# Nanobody design against a Nocardiaceae RNA 2',3'-cyclic phosphodiesterase

The surface covered by the nanobody comprised two helical stretches and neighbouring loops of an RNA 2',3'-cyclic phosphodiesterase from Nocardiaceae. It combined aliphatic side chains, a proline and a tryptophan with charged residues, including several arginines. All structures and binding effects described here were predicted by a model, and none was observed in an experiment.

Target sequence: MVQSVELLLDDAAEAEVRRQWRLLAEAGVHSPASDHRPHVTLGVARQIWPRIEQALGALEFRPVPARLGGLLVFGARNPILVRSVVPSEALLDLHQRVFSVLAPCPGVPANVRPDAWTPHVTLARRVKPQQIGEAVHAVATDRDFPATFVGIRRWDGDRRRDWPVADRDEAR

Starting nanobody: QVQLVESGGGLVQAGGSLRLSCAASGFTISGSMAAWYRQAPGKEREWVAAILGGDDWTKYADSVKGRFTISRDNAKNTVYLQMNSLKPEDTAVYYCYVIKKKDYWGQGTQVTVSA

Folding the sequences together gives this model.
């Protein structure tokens, strides 16, 4: 099972991603279920030890302005349609810190390494090859659109539970 | 201001030992996560060892287990990496890394292991 550290979107951006999920579902494409939350995965491990959980909780976090960009397709056999995130310095720095804390953990995949990470929000999974054109048409936008990353959560894939990770900047 | 200064690198024959030091100033290392990374020419920076917690919980990359030991001396505000049974593939620049709320990197120290 998978343990992850994930960024959460502001309410407006979340609603827009959920709108795109609905458009894909209406087009017969496998979008995430309504009980899932839109997110950007910062890091993944097979196991996150309690000492590493403590270190994640101590990270400084401030909301990160962002833009959600063009569509990407990951994989050929089981295509995944995603919305890219423009990789600002602030986002890349945050990702680097989370990765550095997770690095001792087992099962950290290569695609979350700082030099290999493509920030994204998942829109659909197991998109049939013949559906890719329709899926892109359903959710393509003429330009990027704004978002703010307002929180970091831990996702426990074994128990299907989440909780907040980093302290919010307002503790002053 | 936080500053991390590495020392102890150098040239050593295979099978030999070196001890790297990372002296911290402007920052108390007790309770933080400290780590060593290394970067060989033409390769990506890789994690080597980490120490964290009040009881100095430690972890190592598989490639160095049993040969390297990370430790810290809170009175000297210093993190160490004891490297034994060195191999040519251990040749790299070694970087000290410390994180609590923010992270900090040292300047790096060269370790060269000759055959």
């Amino acid at each position: 099972m998978v343990q992850s550290v994930e960024l959460l979107l502001d309410d407006a951006a979340e609603a827009e991603v959920r709108r795109q999920w609905r458009l894909l579902a209406e087009a017969g494409v496998h979008s995430p279920a309504s009980d899932h939350r839109p997110h950007v995965t910062l890091g993944v491990a097979r196991q996150i030890w309690p000492r590493i959980e403590q270190a994640l909780g101590a990270l400084e976090f401030r909301p990160v302005p962002a833009r959600l960009g063009g569509l990407l397709v990951f994989g050929a056999r089981n295509p995944i349609l995603v919305r890219s995130v423009v990789p600002s310095e602030a986002l890349l720095d945050l990702h680097q810190r989370v990765f550095s804390v997770l690095a001792p953990c087992p099962g950290v995949p290569a695609n979350v390494r700082p030099d290999a990470w493509t920030p994204h929000v998942t829109l659909a999974r197991r998109v049939k090859p013949q559906q890719i054109g329709e899926a892109v048409h359903a959710v393509a936008t003429d330009r990027d659109f704004p978002a703010t990353f307002v929180g970091i959560r831990r996702w426990d894939g074994d128990r299907r539970r989440d909780w907040p990770v980093a302290d919010r900047d307002e503790a002053r | 201001q936080v500053q991390l200064v590495e020392s102890g690198g150098g040239l050593v024959q295979a099978g030999g030992s070196l001890r790297l030091s990372c002296a911290a100033s402007g920052f108390t290392i007790s309770g933080s996560m400290a780590a060593w990374y290394r970067q060989a020419p033409g390769k990506e920076r890789e994690w080597v060892a980490a120490i964290l917690g009040g009881d100095d919980w430690t972890k190592y990359a598989d490639s160095v287990k049993g040969r390297f030991t990370i430790s810290r001396d809170n009175a000297k505000n210093t993190v160490y990496l004891q490297m034994n049974s060195l191999k040519p593939e251990d040749t790299a620049v070694y970087y000290c890394y410390v994180i609590k709320k923010k992270d900090y990197w040292g300047q790096g120290t060269q370790v060269t292991v000759s055959a």

Numbering is sequential along each chain and follows no antibody scheme. At the start, binder M33 in CDR1 and W47 in the framework lay against target P104. CDR2 met target W49, R51 and I52, while CDR3 reached target L59, E60, R97, S100 and V101. A script chose the changes, and each variant was built from and compared with the incumbent, the best design so far.

Variant 1. W57D was predicted to be harmless but brought no clear gain, so the starting design stayed. The CDR2 tryptophan had rested against target W49, R51 and I52, whereas aspartate only grazed R51. Some CDR3 contacts also disappeared, but binder A50, L52 and I99 picked up target P104, W49 and A55, respectively. This repacking may have compensated for the missing ring.

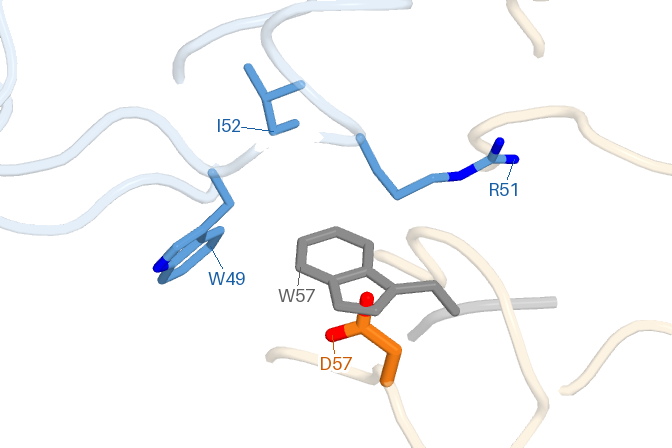
W57D beside target W49, R51 and I52, with the old side chain in gray, the new one in orange and target residues in blue. In every panel, a dashed line is a polar contact in that particular model; the text goes by what most predictions agree on, which may be fewer bonds.

Variant 2. M33H/I99E/K101Y was a far poorer predicted binder. Binder M33 and I99 had both touched target V101, and binder K101 had shared a backbone hydrogen bond with target E60. The variant could not be placed reliably. Putting polar or charged groups against a hydrophobic patch was a plausible cost, although no single change could be blamed.

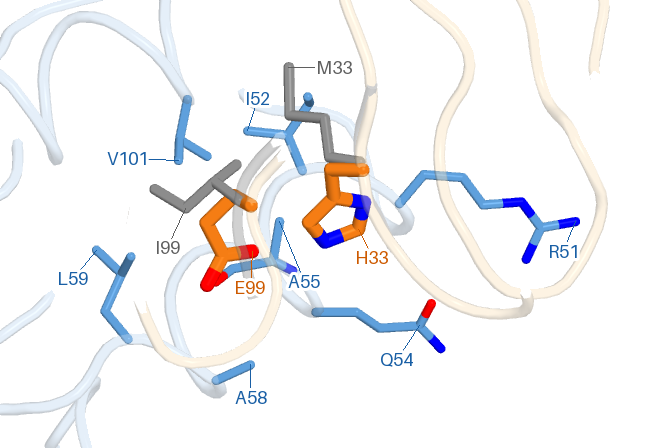
M33H and I99E laid onto the earlier design's pose, near target I52, A55, L59 and V101.

Variant 3. For M33L/G53I/K101G, the predicted effect was strongly negative. Binder L33 lost methionine's contacts with target V101 and P104 and only brushed I52 and A55. In CDR2, I53 found no stable partner. Binder G101 kept the backbone hydrogen bond to target E60, which needs no side chain. The shorter reach of leucine may have contributed to the decline.

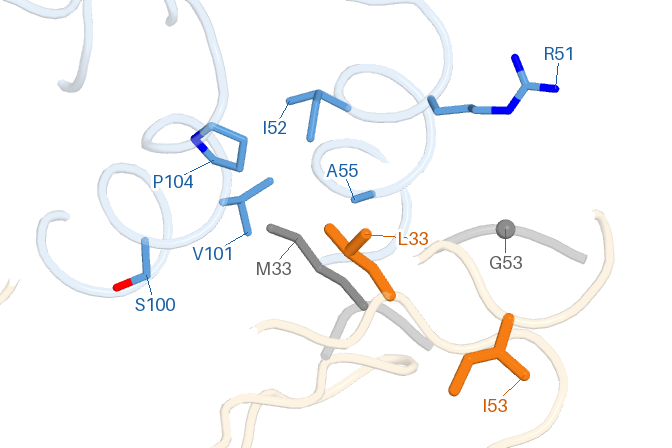
M33L and G53I with target R51, I52, A55, V101 and P104.

Variant 4. Y97S was expected to hurt. The tyrosine, at the base of CDR3, had leaned on target S100, while the much smaller serine made no lasting contact. Binder D103 gained a hydrogen bond to target S100, but in this setting that apparently did not make up for the lost packing.

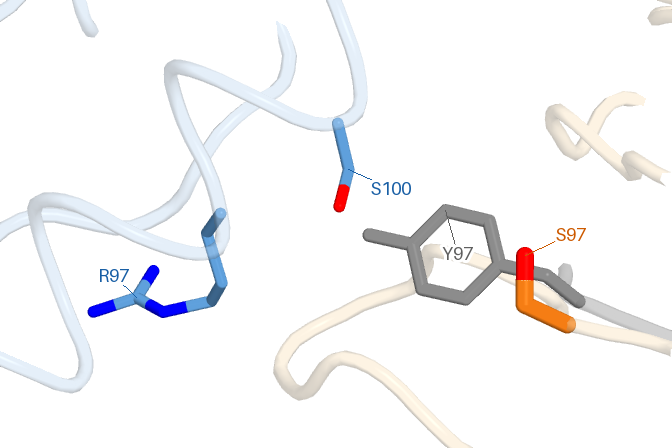
Y97S near target R97 and S100.

Variant 5. K59V was a better predicted binder and became the incumbent. Lysine at this CDR2 position had touched target W49, and valine touched both W49 and P104. A compact, uncharged side chain probably suited the space between those rings better than a long cationic one. Framework E44 also stopped pressing against target D115, which may have eased a repulsion between like charges.

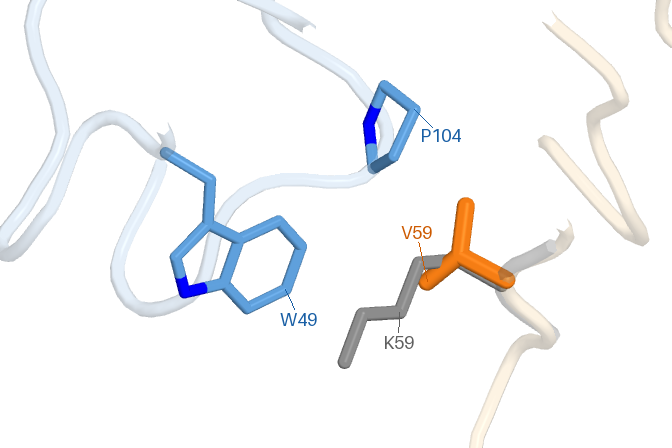
K59V with target W49 and P104.

Variant 6. L52F/W57D/V59K, all in CDR2, was predicted to be very harmful. Binder F52 kept leucine's contacts with target R51 and I52, but D57 scarcely reached target R51, and the restored lysine gave up target P104. Binder M33 and I99 both lost target V101, and I99 lost target R97 too. Undoing the previous gain while thinning the surrounding packing probably added up to the large loss.

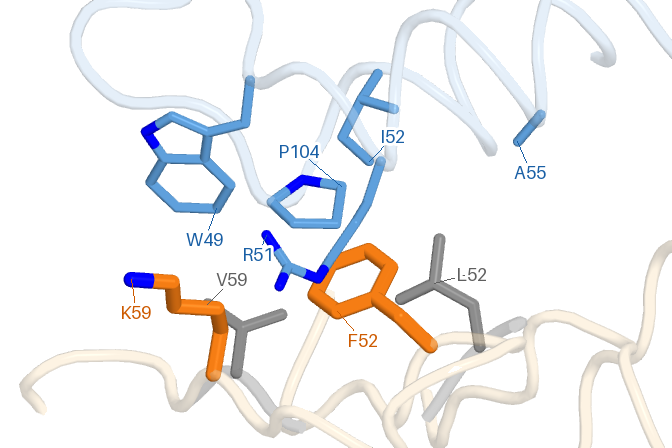
L52F and V59K among target W49, R51, I52 and P104.

Variant 7. V59W had a strongly negative predicted effect. Valine had fitted against target W49 and P104, but with tryptophan no dependable binding arrangement emerged. Hydrophobic character alone was apparently insufficient here, and the indole may have been too large for the space.

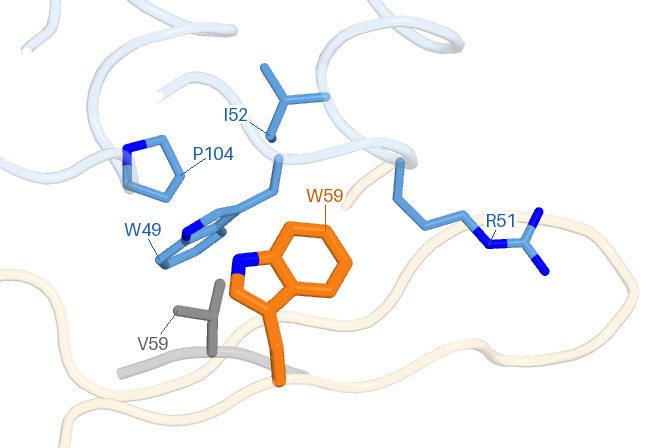
V59W near target W49, R51, I52 and P104.

Variant 8. D103V was expected to hurt considerably. The new CDR3 valine lay against target R97, as aspartate had, but binder I99 lost its contacts with target L59 and R97. The cost may have come from disturbing that isoleucine's packing, or from removing a negative charge beside an arginine with no new contact in return.

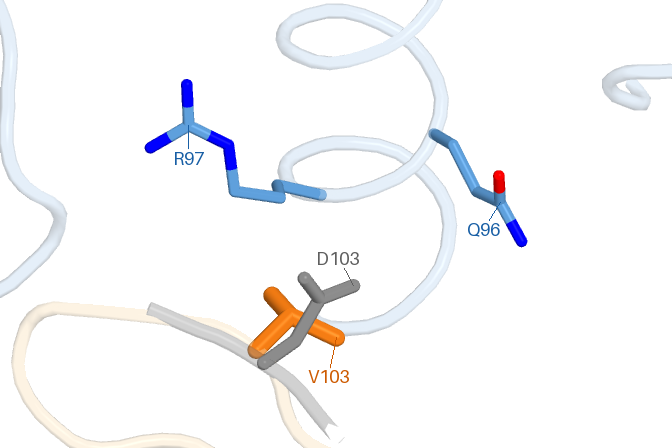
D103V beside target Q96 and R97.

Variant 9. D55Y produced a much poorer predicted binder. The CDR2 aspartate had formed a salt bridge with target R51, which neutral tyrosine could not reproduce. The variant's placement was too uncertain to yield contacts, but loss of the charge pair was the simplest explanation, with added bulk another possibility.

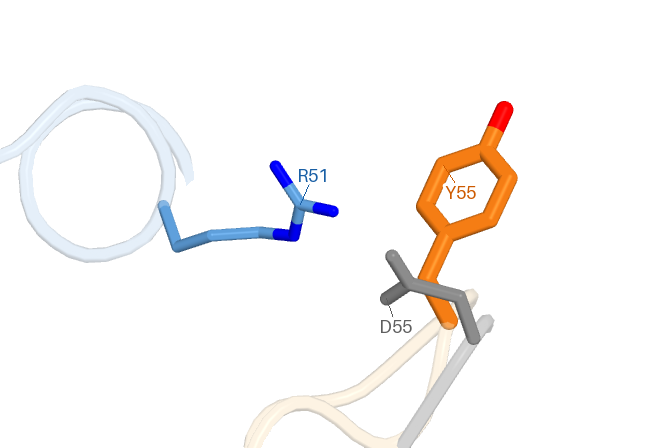
D55Y superimposed on the earlier design's pose, beside target R51.

Variant 10. M33F was predicted to be very harmful. The CDR1 phenylalanine kept target V101 but exchanged P104 for A55. Elsewhere, binder Y37 gained packing against target S100, and binder I99 lost target R97. A rigid ring seemed less able than flexible methionine to follow this surface without unsettling its neighbours.

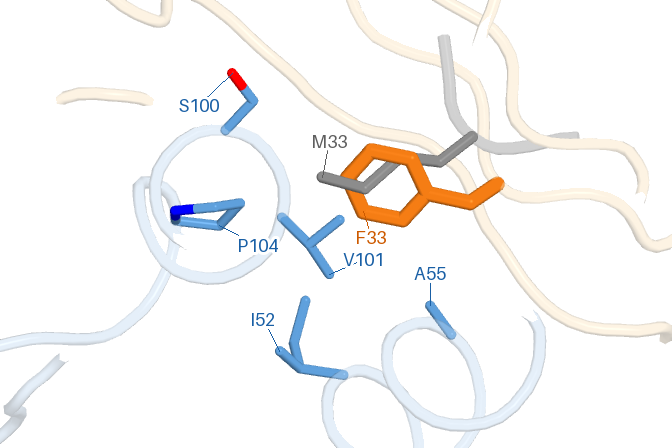
M33F with target I52, A55, S100, V101 and P104.

Variant 11. The predicted effect of W57V/V59I/K102R was strongly negative. In the incumbent, binder W57 and V59 had together covered target W49, R51 and P104, and binder K102 had touched target E60. Two of the changes were chemically conservative, yet no trustworthy complex was obtained, so the contacts could not explain the result.

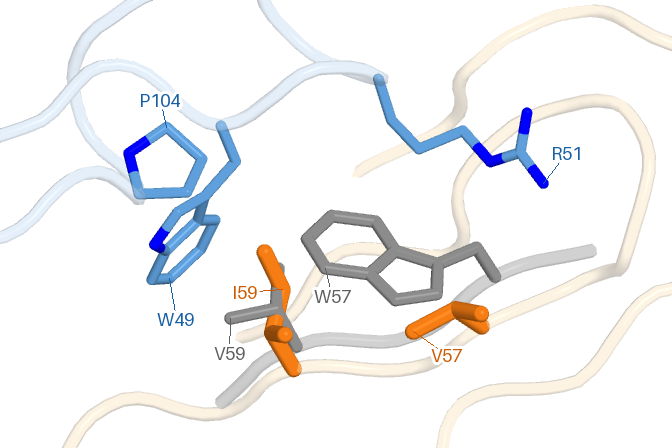
V59I and W57V near target W49, R51 and P104.

Variant 12. M33F/W57E/D103T was a far poorer predicted binder, with no settled position on the target. It replaced binder residues that had met target V101 and P104, W49 and R51, and R97, respectively. M33F had already been costly alone, but the shares of the other two changes were unknown.

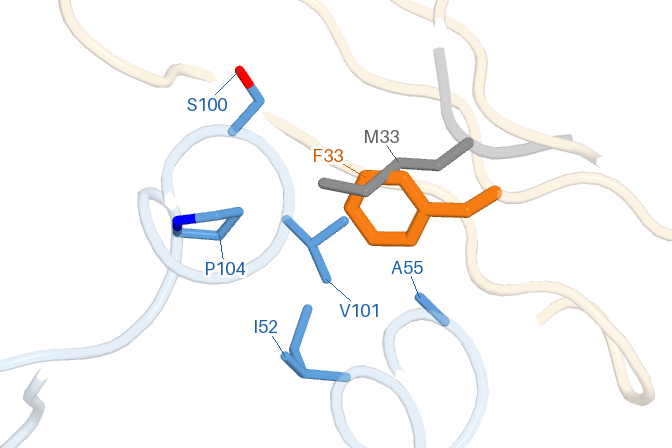
M33F amid target I52, A55, V101 and P104.

Variant 13. M33F/W57E/I99R was expected to hurt badly, and its binding geometry remained unresolved. Binder I99 had sat against target L59, R97 and V101, where arginine would bring a charge near both hydrocarbon and another positive group. That mismatch was only a possible contributor, since the other two changes had also appeared in the preceding loss.

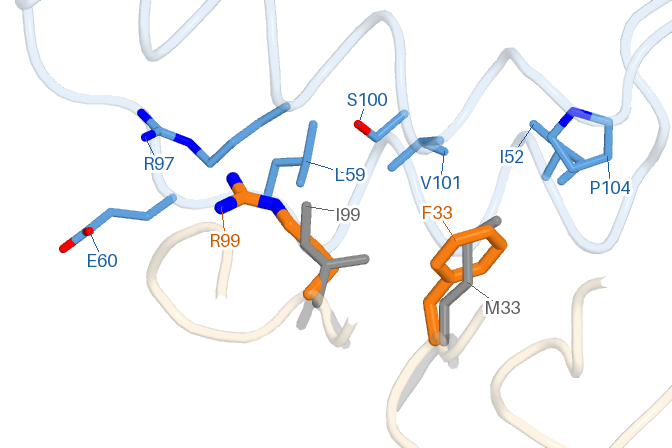
I99R and M33F laid onto the earlier design's pose, with target L59, R97, V101 and P104.

Variant 14. L52R/D55F/D103G was predicted to be highly harmful. Binder L52 had touched target R51 and I52, D55 had paired with target R51, and D103 had rested on target R97. No reliable new contacts were available. Removing two acids and adding an arginine plausibly worked against this positively charged part of the target.

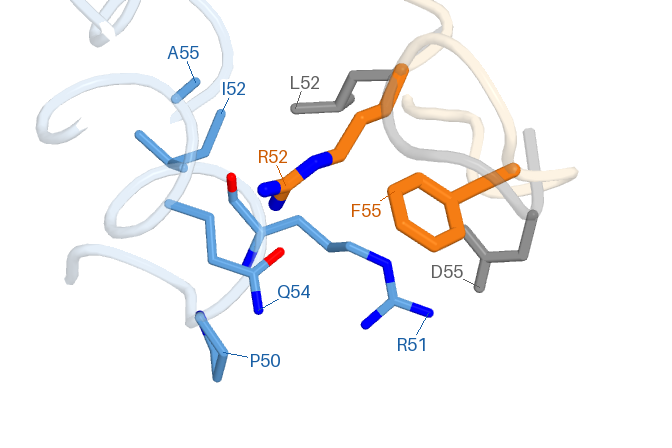
L52R and D55F overlaid on the earlier design's pose, near target P50, R51 and I52.

Variant 15. M33F/I99L/D103V had a negative predicted effect. Binder F33 touched target I52, A55 and V101 but not P104. Binder L99 kept target L59 and traded R97 and V101 for A55, while binder V103 stayed on target R97. The penalty was milder than for M33F or D103V alone, suggesting that the effects at these positions did not simply add.

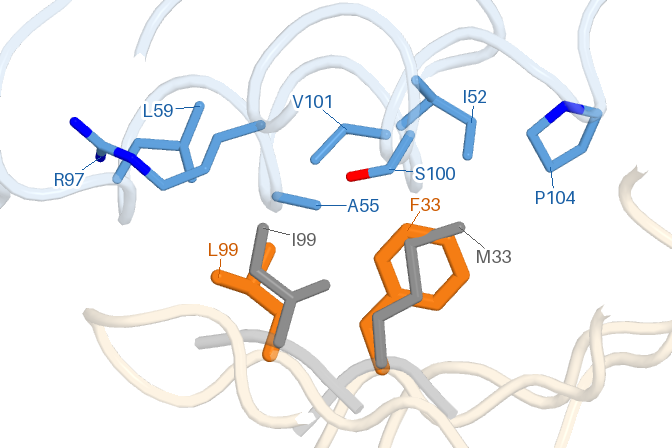
M33F and I99L with target I52, A55, L59, R97 and V101.

Variant 16. Y97T/I99L/D103V was expected to help, and all three CDR3 changes joined K59V in the incumbent. Binder T97 gave up tyrosine's contact with target S100. Binder L99 held target L59 and R97 but released V101, and binder V103 touched target Q96 as well as R97. The backbone hydrogen bond from binder K101 moved from target E60 to R97. The loop appeared to have resettled around that arginine, with no one change separable as the cause.

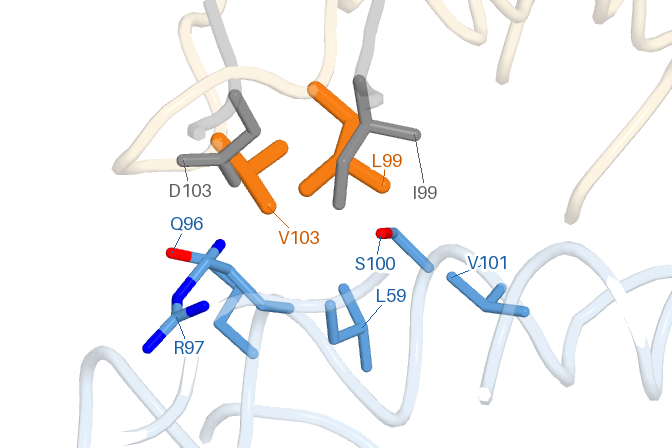
I99L and D103V among target L59, Q96, R97, S100 and V101.

Variant 17. The predicted effect of K102R was neutral, and the incumbent was kept. The CDR3 lysine had only skimmed target R97, and arginine made similarly faint contact with target D93 and R97. Exchanging one positive side chain for another at the edge of the interface probably altered little.

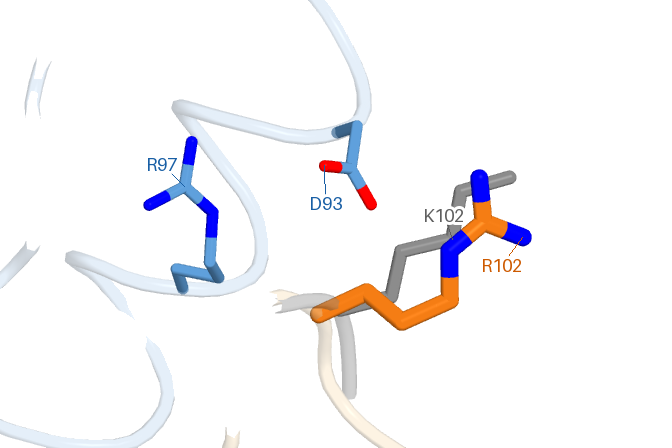
K102R near target D93 and R97.

Variant 18. A50W/W57D/K102Q was a much poorer predicted binder and could not be positioned with confidence. Binder A50 and K102 had made only glancing contact with target P104 and R97, respectively, while binder W57 had covered target W49 and R51. Because W57D had been tolerated in the starting design, crowding by the new CDR2 tryptophan was a reasonable suspect, though it was never tested alone.

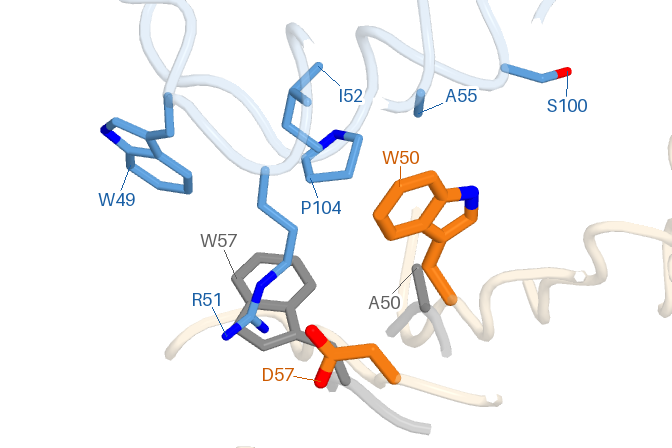
A50W and W57D with target W49, R51, I52 and P104.

The best design overall was variant 16, carrying K59V/Y97T/I99L/D103V. It was a far better predicted binder than the starting nanobody, and its interface was modelled with confidence.

Final nanobody: QVQLVESGGGLVQAGGSLRLSCAASGFTISGSMAAWYRQAPGKEREWVAAILGGDDWTVYADSVKGRFTISRDNAKNTVYLQMNSLKPEDTAVYYCTVLKKKVYWGQGTQVTVSA

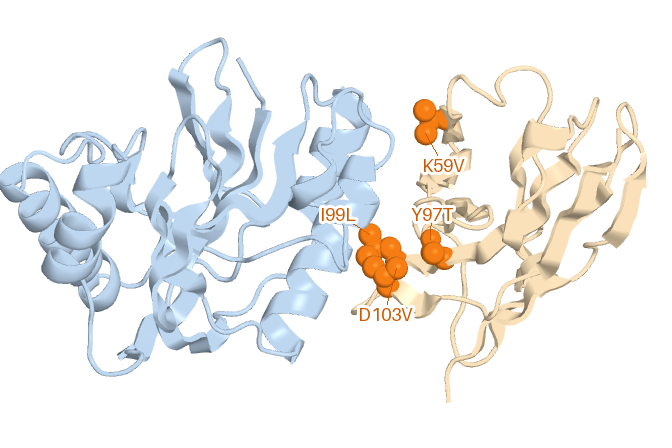
The whole final complex, with the target in pale blue, the binder in pale orange and side chains that differ from the start as orange spheres.

The predictions favored a binder that surrounded target P104 with well-fitted hydrophobic side chains: flexible methionine at binder position 33, the framework tryptophan at 47 (never varied), and compact valine at 59, which also met target W49. They favored aspartate at binder position 55 for its salt bridge to target R51. Binder W57 covered target W49 and R51, although it was dispensable in the starting design.

In CDR3, the preferred combination was binder T97, L99 and V103, which set aliphatic side chains against target L59, Q96 and R97 and left the binder K101 backbone hydrogen-bonded to target R97. These residues were best treated as a set, since D103V alone and the related Y97S were both predicted to hurt. The predictions argued against aromatic replacements at binder positions 33, 55 and 59. Less firmly, because the evidence came from combined changes, they also argued against a charge at binder position 99 and bulk at position 50.